# Antibody variants against Upf2

The target is nonsense-mediated mRNA decay protein 2 (Upf2) from Schizosaccharomyces pombe.

Target sequence: LKKNTAFMKRCKSSLTSENYDSFIKEIKTLSLKKFIPEITAAIVEGMMKCKATKDILSSVKIVWALNLRFSTAFTGPMLANLYCALYPNPGYSLCHESYFELKQNENEVSEKDRSSHLLKVRPLLRFLIEFWLNGVVGTPEDFVSYLPSTDSNDKKFRKPWFEEQNLKKPLVVLLFNDLMDTRFGFLLLPVLTSLVRTFSCELFTTEDFEDKETLELVNRLNPVVWRTYLRKSLNSYVDKLE

Starting antibody Fv, numbered sequentially along each chain: VH: EVQLVQSGAEVKKPGASVKVSCKASGYTFTEYYIHWVRQAPGQGLEWIGYIYPYSGSTDYNEKFKGRATLTADTSTSTAYLELSSLRSEDTAVYYCARSYHFTQYYFDYWGQGTLVTVSS VL: DIVMTQSPDSLAVSLGERATINCKSSESVLYSSFRKNYLAWYQQKPGQPPKLLIYWASTRESGVPDRFSGSGSGTDFTLTISSLQAEDVAVYYCQQYWDYPTFGQGTKVEIK

In silico complex, binder last:
């Protein structure tokens, strides 16, 4: 009741490692089922405020706890909200599909506003990869049915991720293809280099890991064929940068 | 040839404010976080906060919230720390330092430091 | 806040001998599945700013001599100077970046 309202407020503004134990206790004890829509919106807002590694990783565990209790009833809408925060309209795209449409549209967003958006959503990119690593999401098929549907014109601005041929591809492969798209230069270079450095072993290495637990996890979620593909793409991106 | 050059020493009275500058050169200013770290005489290092000049995004050590203000001027490649309501305990050398990656806040280059002395 | 505690507070070592500095964090700074420790080491000489030596607990920064090495994981970390040189006289700090940055209190290394 009032505890549920406080829970949602903390998801929105206090998604911190200091509050982790409190969140886990409340997820196990509160009647949250009727508030899932509010929780999914609040937690995406809270994720955008996470700026330290400890808070990001504790929040992944909080999301996992919600997933254990509510499964796709939570995870689907949460991932849909995350996607919509990353791509609120064509002008805020992280990749270039909507750039040509932006130039020809009254809703054109300035380069400064687009850059500010990209930096605002940096935490969400990190969370998306962490969710993939922890099994919260694998492919676009996991959440495509939860995306907002208004009319057919709006659907043309969705990324190709949700087309039949892409629905079963690893989400991180699709994400990094977008981040490494050089058709409009290197606008995403600071974002890309941060993510590559953080996740180089999981996404780009074709060599065996010394840690067998890590090797098993990575191979289950992103097989060698996709890591080889991403490594070639990164090498091509670096060559064009020079 | 990366350089972070800070403004000169300051002497202030309790209750006053100070503004320290940090001018960057030899790299793309907007790609790196600028952090501020202080060191009281004979003491260790204490992180104050950061600014990311590309977006103006800031965050602060809770101890300094409400007193510290971090800004950046991308046209001059200069970051600023303003600290208000100064106390004698704020006497320290104030450093600017840079980091590159989001959340990976370790500092590969530091300014020379600015001594701020607060005395009555 | 993650509290970083170094030991000893000061250390006297003969030239050419091994110096060992320990750092303990109040909680783990390890990204456990991927063996990434969010831990850096700095050297500070009198009148100078700190200089980065090690990041990710064991990766040497460019230009740092091979005699400096970092080790450890989780909560317990070590900086080792395998053969102390005169120019290594300084105060050494560990720093975590698992959370917002916090530093150890420092370890002063002197020649015996």
């Amino acid at each position: 009741l009032k505890k549920n309202t406080a829970f949602m407020k903390r998801c929105k503004s206090s998604l911190t490692s200091e509050n982790y134990d409190s969140f886990i206790k409340e997820i196990k004890t509160l009647s949250l089922k009727k508030f899932i829509p509010e929780i999914t919106a609040a937690i995406v807002e809270g994720m955008m405020k996470c700026k330290a590694t400890k808070d990001i990783l504790s929040s992944v565990k909080i999301v996992w706890a919600l997933n254990l209790r509510f499964s796709t009833a939570f995870t689907g809408p949460m991932l849909a909200n995350l996607y919509c925060a990353l791509y609120p309209n064509p002008g805020y795209s992280l990749c270039h599909e909507s750039y040509f449409e932006l130039k020809q549209n009254e809703n054109e967003v300035s380069e400064k506003d687009r850059s500010s958006h990209l930096l605002k959503v940096r935490p969400l990119l990190r969370f998306l990869i962490e969710f993939w690593l922890n099994g919260v999401v694998g492919t676009p098929e996991d959440f495509v049915s939860y995306l907002p549907s208004t009319d057919s014109n709006d659907k043309k601005f969705r990324k190709p991720w949700f087309e039949e041929q892409n629905l079963k591809k690893p989400l991180v492969v699709l994400l990094f293809n977008d981040l490494m798209d050089t058709r409009f230069g290197f606008l995403l270079l600071p974002v890309l280099t941060s993510l590559v450095r953080t996740f180089s072993c999981e996404l780009f290495t074709t060599e065996d890991f010394e840690d067998k637990e890590t090797l098993e996890l990575v191979n289950r979620l992103n097989p060698v064929v996709w890591r080889t593909y991403l490594r070639k793409s990164l090498n091509s991106y670096v060559d064009k940068l020079e | 040839e990366v350089q972070l050059v800070q403004s000169g020493a300051e002497v202030k009275k309790p209750g006053a404010s100070v503004k320290v500058s940090c001018k960057a050169s030899g790299y793309t200013f907007t790609e790196y976080y600028i952090h501020w770290v202080r060191q009281a005489p004979g003491q260790g290092l204490e992180w104050i906060g950061y600014i990311y000049p590309y977006s103006g995004s800031t965050d602060y050590n809770e101890k300094f919230k409400g007193r510290a203000t971090l800004t950046a001027d991308t046209s001059t490649s200069t970051a600023y720390l303003e600290l208000s309501s100064l106390r004698s305990e704020d006497t320290a050398v104030y450093y600017c330092a840079r980091s590159y990656h989001f959340t990976q806040y370790y500092f590969d280059y530091w300014g020379q430091g600015t001594l701020v002395t607060v005395s009555s | 806040d993650i509290v970083m505690t170094q030991s000893p507070d000061s250390l006297a070592v003969s030239l050419g001998e091994r110096a060992t500095i320990n750092c303990k964090s109040s909680e783990s700074v390890l990204y456990s599945s991927f063996r990434k420790n969010y831990l850096a080491w700095y050297q500070q000489k009198p009148g100078q700013p700190p200089k980065l030596l090690i990041y990710w607990a064991s990766t040497r920064e460019s230009g740092v001599p091979d005699r400096f090495s970092g080790s450890g994981s989780g909560t317990d970390f070590t900086l080792t100077i395998s053969s102390l040189q005169a120019e290594d006289v300084a105060v050494y700090y560990c720093q975590q970046y698992w959370d917002y940055p916090t530093f150890g209190q420092g370890t002063k290394v002197e020649i015996k």

The structures and binding outcomes here are all computed predictions, with no measurements behind them.

## VH Y54W + VH Y105W

Is there room for tryptophan in place of two tyrosines? VH Tyr54 hydrogen-bonds to target Ser115 and lies against Leu119, while VH Tyr105 bonds to the backbone of target Lys51.

The pair is predicted to impair binding severely, so the starting design remains the current lead. No reliable complex emerges. Extra bulk or the missing hydroxyls could be responsible, at either position.

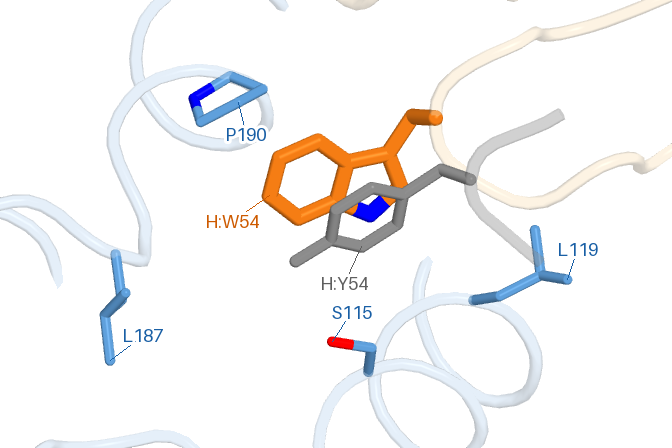
VH Y54W near target Ser115, Leu119 and Pro190, with the old side chain gray, the new one orange and target residues blue. Only one of the repeated predictions is pictured each time, with dashes for its possible hydrogen bonds; some don't hold up in repeat predictions, and the text doesn't count them.

## VH S57E + VL E27T

What if one chain gains a glutamate and the other loses one? VH Ser57 only grazes target Lys51, whereas VL Glu27 forms a salt bridge with target Lys54.

This variant is expected to be a far weaker binder and is dropped. Its position on Upf2 is uncertain. Losing the salt bridge is a plausible cause, though the new glutamate may also fit poorly.

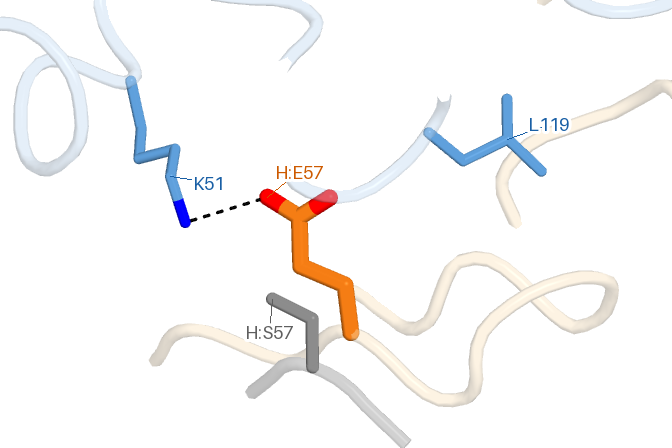
VH S57E beside target Lys51 and Leu119.

## VH S57D + VL W98Y

How does aspartate fare in place of VH Ser57, alongside a smaller aromatic in CDR-L3? VL Trp98 rests against target Thr53, Lys54 and Leu57, and shares a backbone hydrogen bond with Lys54.

Together the substitutions are expected to help, and this variant becomes the current lead. VH Asp57 forms a salt bridge with target Lys51 and touches Leu119, while VL Tyr98 keeps the tryptophan's contacts. The new charge pair offers an explanation, but neither substitution is tested alone.

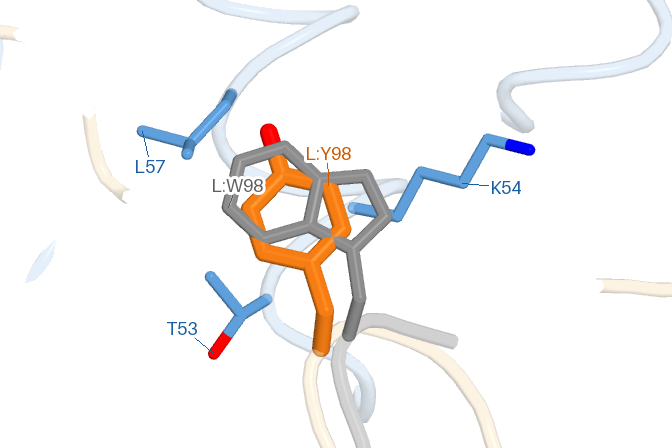
VL W98Y with target Thr53, Lys54 and Leu57.

## VH Q104T

VH Gln104, in CDR-H3, hydrogen-bonds to Thr198 on a target helix. Can the shorter threonine stand in?

Predicted binding is about the same, and the current lead keeps glutamine. VH Thr104 makes no lasting contact with Upf2. Elsewhere, contacts with target Lys51 appear as other packing fades, so the gains and losses may cancel.

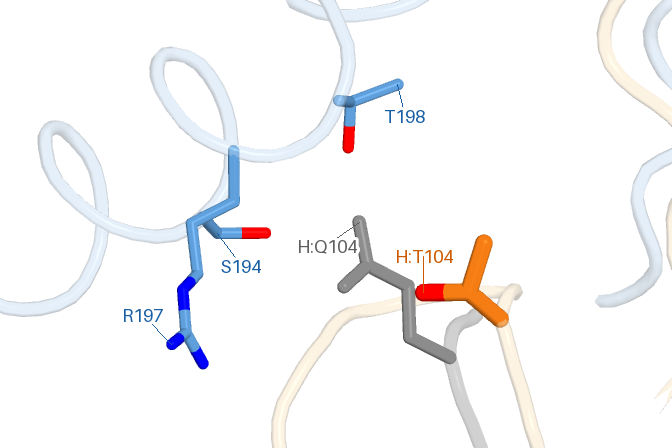
VH Q104T near target Ser194, Arg197 and Thr198.

## VH Y33I + VL Y98W

What happens when isoleucine replaces VH Tyr33, which hydrogen-bonds to target Arg122, and tryptophan returns in place of VL Tyr98, against target Thr53, Lys54 and Leu57?

The combination is expected to hurt badly and is set aside. It yields no dependable bound structure. The starting design accommodates this tryptophan, which casts suspicion on the loss of VH Tyr33 without isolating it.

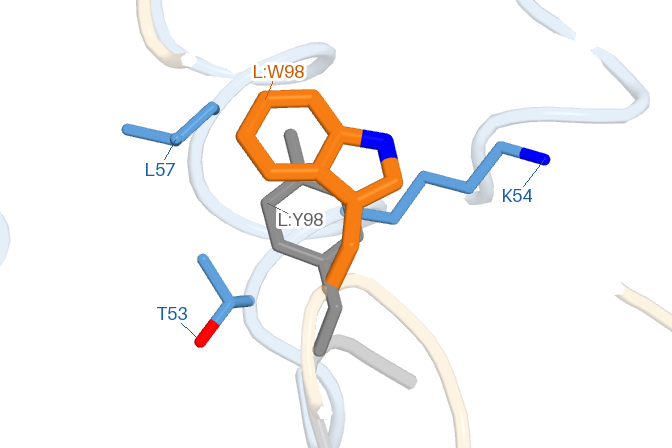
VL Y98W beside target Thr53, Lys54 and Leu57.

## VH Y105W + VL Y98W

Does that same reversion behave differently with a second tryptophan replacing VH Tyr105, the hydrogen-bond partner of the target's Lys51 backbone?

A much weaker binder is expected, so both tyrosines stay. The antibody cannot be placed with confidence. Both variants carrying VH Trp105 fare poorly, suggesting that the tyrosine's hydroxyl or size matters, although each carries another substitution.

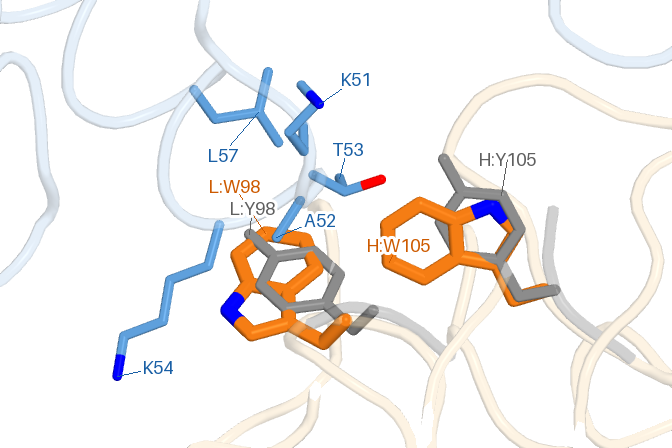
VL Y98W and VH Y105W around target Lys51 to Lys54 and Leu57.

## VH Q104D

Would a short acidic side chain suit the spot where VH Gln104 bonds to target Thr198?

It is predicted to make little difference, and the current lead is unchanged. VH Asp104 only brushes target Thr198. Some packing shifts elsewhere, and VH Thr103 loses its bond to target Thr53. Aspartate may be too short to put its charge to use.

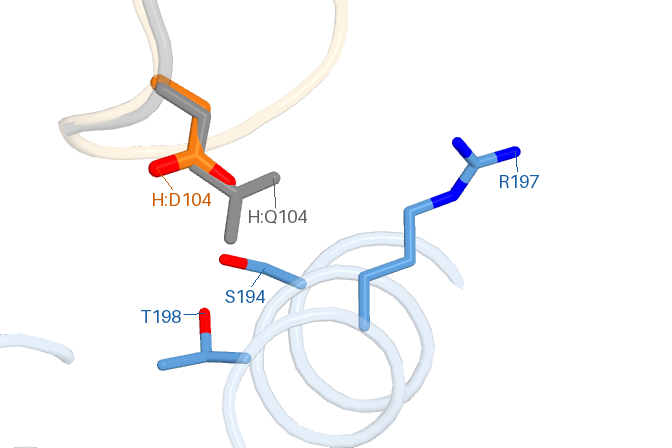
VH Q104D with target Ser194, Arg197 and Thr198.

## VH Y106E

In the current lead, VH Tyr106 of CDR-H3 hydrogen-bonds to target Arg197. Could glutamate pair with that arginine instead?

The substitution is predicted to impair binding sharply and is not kept. No trustworthy complex is available to show why. The aromatic ring may support the loop's shape in a way that a complementary charge cannot replace.

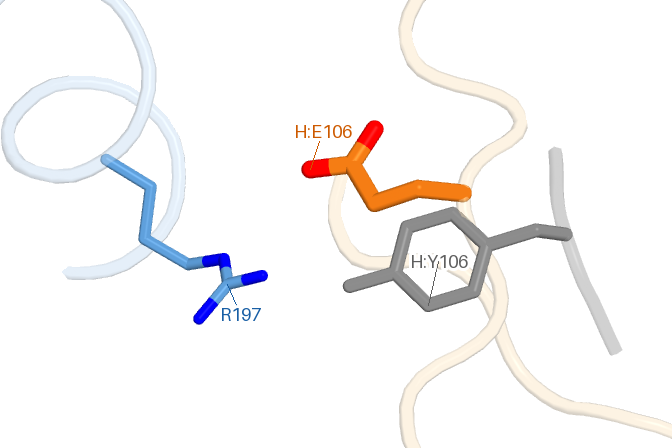
VH Y106E next to target Arg197.

## VH Q104E

What about glutamate for VH Gln104, adding a charge while matching the length of the side chain that reaches target Thr198?

This is predicted to improve binding, giving a new current lead. VH Glu104 keeps the hydrogen bond to target Thr198 and adds a salt bridge with Arg197. Since threonine and aspartate bring no gain, the benefit probably requires both reach and negative charge.

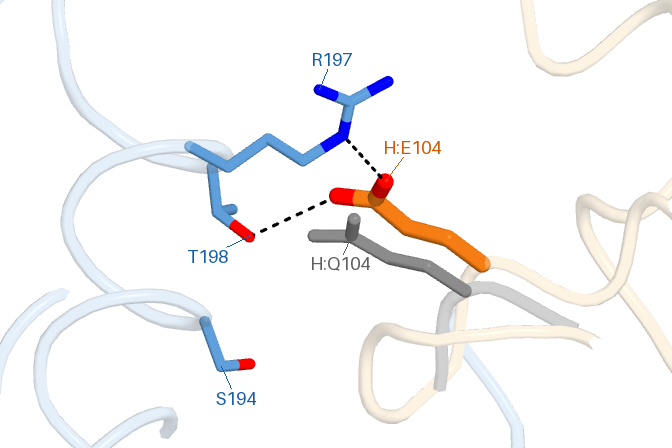
VH Q104E alongside target Ser194, Arg197 and Thr198.

## VL F34S

VL Phe34, in CDR-L1, now leans on target Thr198 and Glu202. What does shrinking it to serine do?

It is expected to hurt, though with some doubt, and the current lead stands. VL Ser34 hardly reaches either target residue, and a backbone bond between VL Tyr98 and target Thr53 disappears. Serine seems to give up the ring's packing with little in return at this spot.

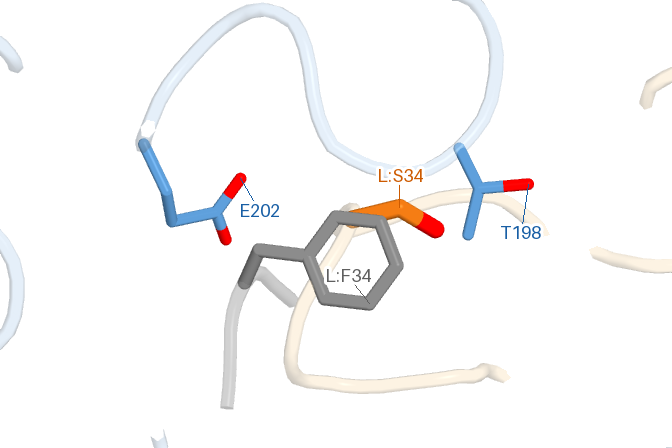
VL F34S near target Thr198 and Glu202.

## VL F34N

Can asparagine take over from VL Phe34 against the same target residues, Thr198 and Glu202?

The variant is expected to be a stronger binder and becomes the current lead. VL Asn34 hydrogen-bonds to the backbone of target Thr198, with some contacts rearranging elsewhere. Given the serine result, polarity alone seems insufficient: the amide probably has the length and geometry to reach that backbone.

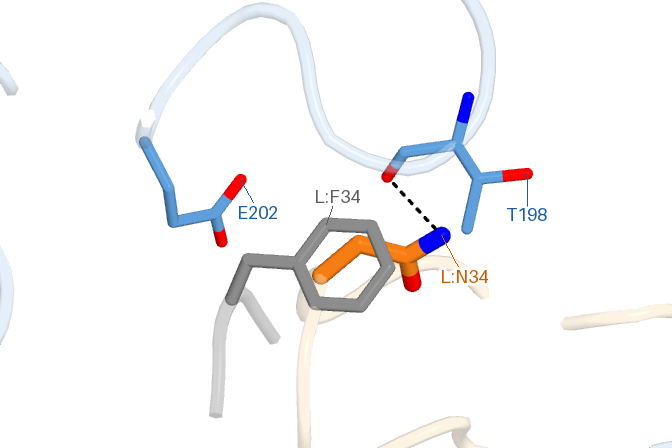
VL F34N with target Thr198 and Glu202.

## VH F102Q

Does an amide also suit CDR-H3 in place of VH Phe102? This residue nestles among target Lys51, Ile56, Arg122, Pro123 and Arg126, and its backbone bonds to Ser194.

Binding is predicted to be greatly impaired, so phenylalanine stays. VH Gln102 keeps the bond to target Ser194, still touches Arg122 and Arg126, and adds a bond to the Arg122 backbone. However, it no longer meets target Lys51, Ile56 or Pro123. The added bond apparently cannot repay the lost nonpolar packing.

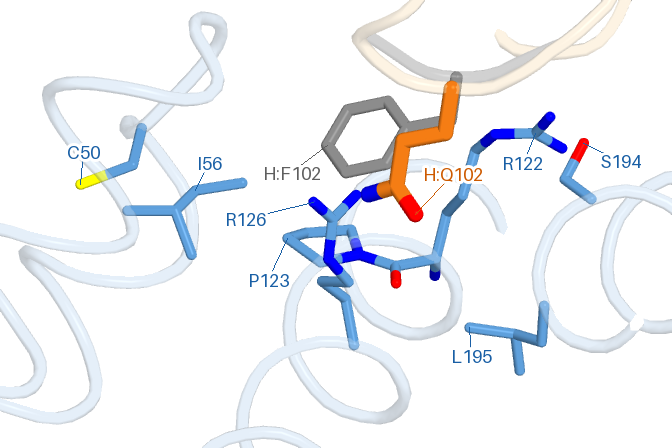
VH F102Q among target Ile56, Arg122, Pro123, Arg126 and Ser194.

## VH H101Q

Neighboring VH His101 lies along target Thr193, Ser194 and Arg197 and hydrogen-bonds to Ser194. Is glutamine an equivalent?

The result is expected to be a weaker binder, and histidine is retained. VH Gln101 touches the same residues, bonding to the backbone of target Ser194. Such similar contacts explain little, though packing lost elsewhere, at target Ser116, Leu119 and Pro190, may contribute.

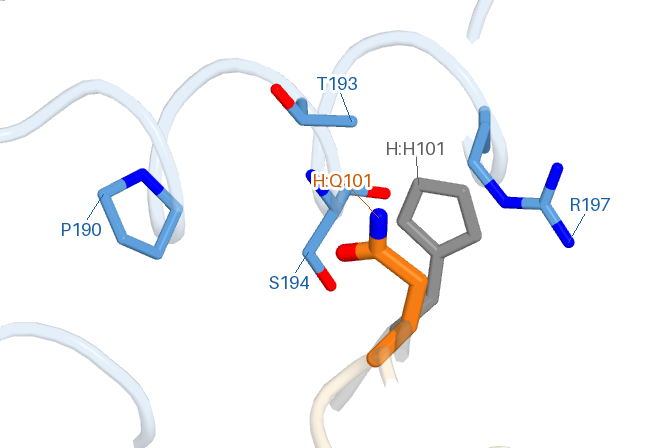
VH H101Q beside target Thr193, Ser194 and Arg197.

## VH T103D

VH Thr103 touches target Ala52 and hydrogen-bonds to Thr53 and Arg126. With an arginine so close, how does aspartate do?

It is expected to hurt a great deal, leaving the current lead in place. No convincing binding arrangement is found. Threonine's hydroxyl and methyl group may fit a snug site where a carboxylate is costly to bury.

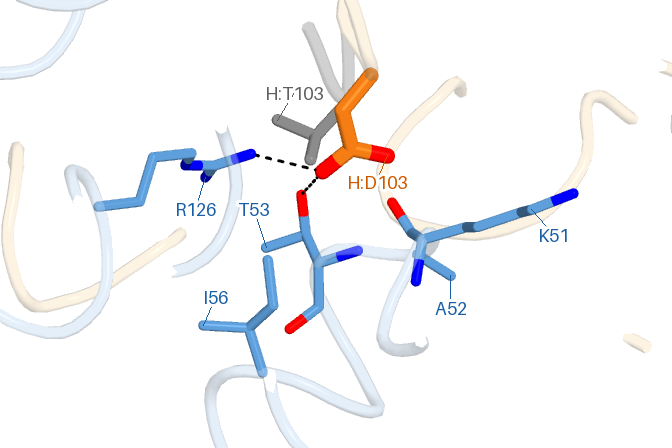
VH T103D near target Ala52, Thr53 and Arg126.

## VH S57D + VH Q104E + VL F34N + VL W98Y

The best design overall carries these four substitutions. It has a confidently modelled interface and is expected to be a far stronger binder than the starting design.

Final sequence: VH: EVQLVQSGAEVKKPGASVKVSCKASGYTFTEYYIHWVRQAPGQGLEWIGYIYPYSGDTDYNEKFKGRATLTADTSTSTAYLELSSLRSEDTAVYYCARSYHFTEYYFDYWGQGTLVTVSS VL: DIVMTQSPDSLAVSLGERATINCKSSESVLYSSNRKNYLAWYQQKPGQPPKLLIYWASTRESGVPDRFSGSGSGTDFTLTISSLQAEDVAVYYCQQYYDYPTFGQGTKVEIK

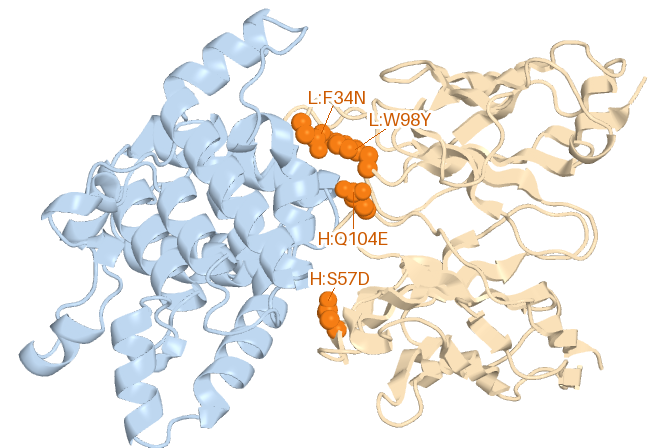
The final complex, with Upf2 pale blue, the antibody pale orange and side chains that differ from the start as orange spheres.

## What Upf2 wants from a binder

The predictions favor a CDR-H3 that bridges the target's Lys51 loop and nearby helices. That means a nonpolar ring at VH Phe102, histidine at VH 101 and a small hydroxyl side chain at VH Thr103. Facing target Arg197, they favor tyrosine at VH 106 and an acid with glutamate's reach at VH 104.

Around this core, asparagine at VL 34 is preferred, apparently for its bond to the target backbone. Paired substitutions give less direct support to acids at VH 57 and VL 27, opposite target Lys51 and Lys54, and to tyrosines at VH 33, 54 and 105 and VL 98.

The predictions argue against glutamine at VH 101 or 102, the tryptophan combinations tried, and probably serine at VL 34. They also disfavor aspartate at VH 103 and glutamate at VH 106: a nearby arginine is not reason enough to add an acid where the existing side chain already fits.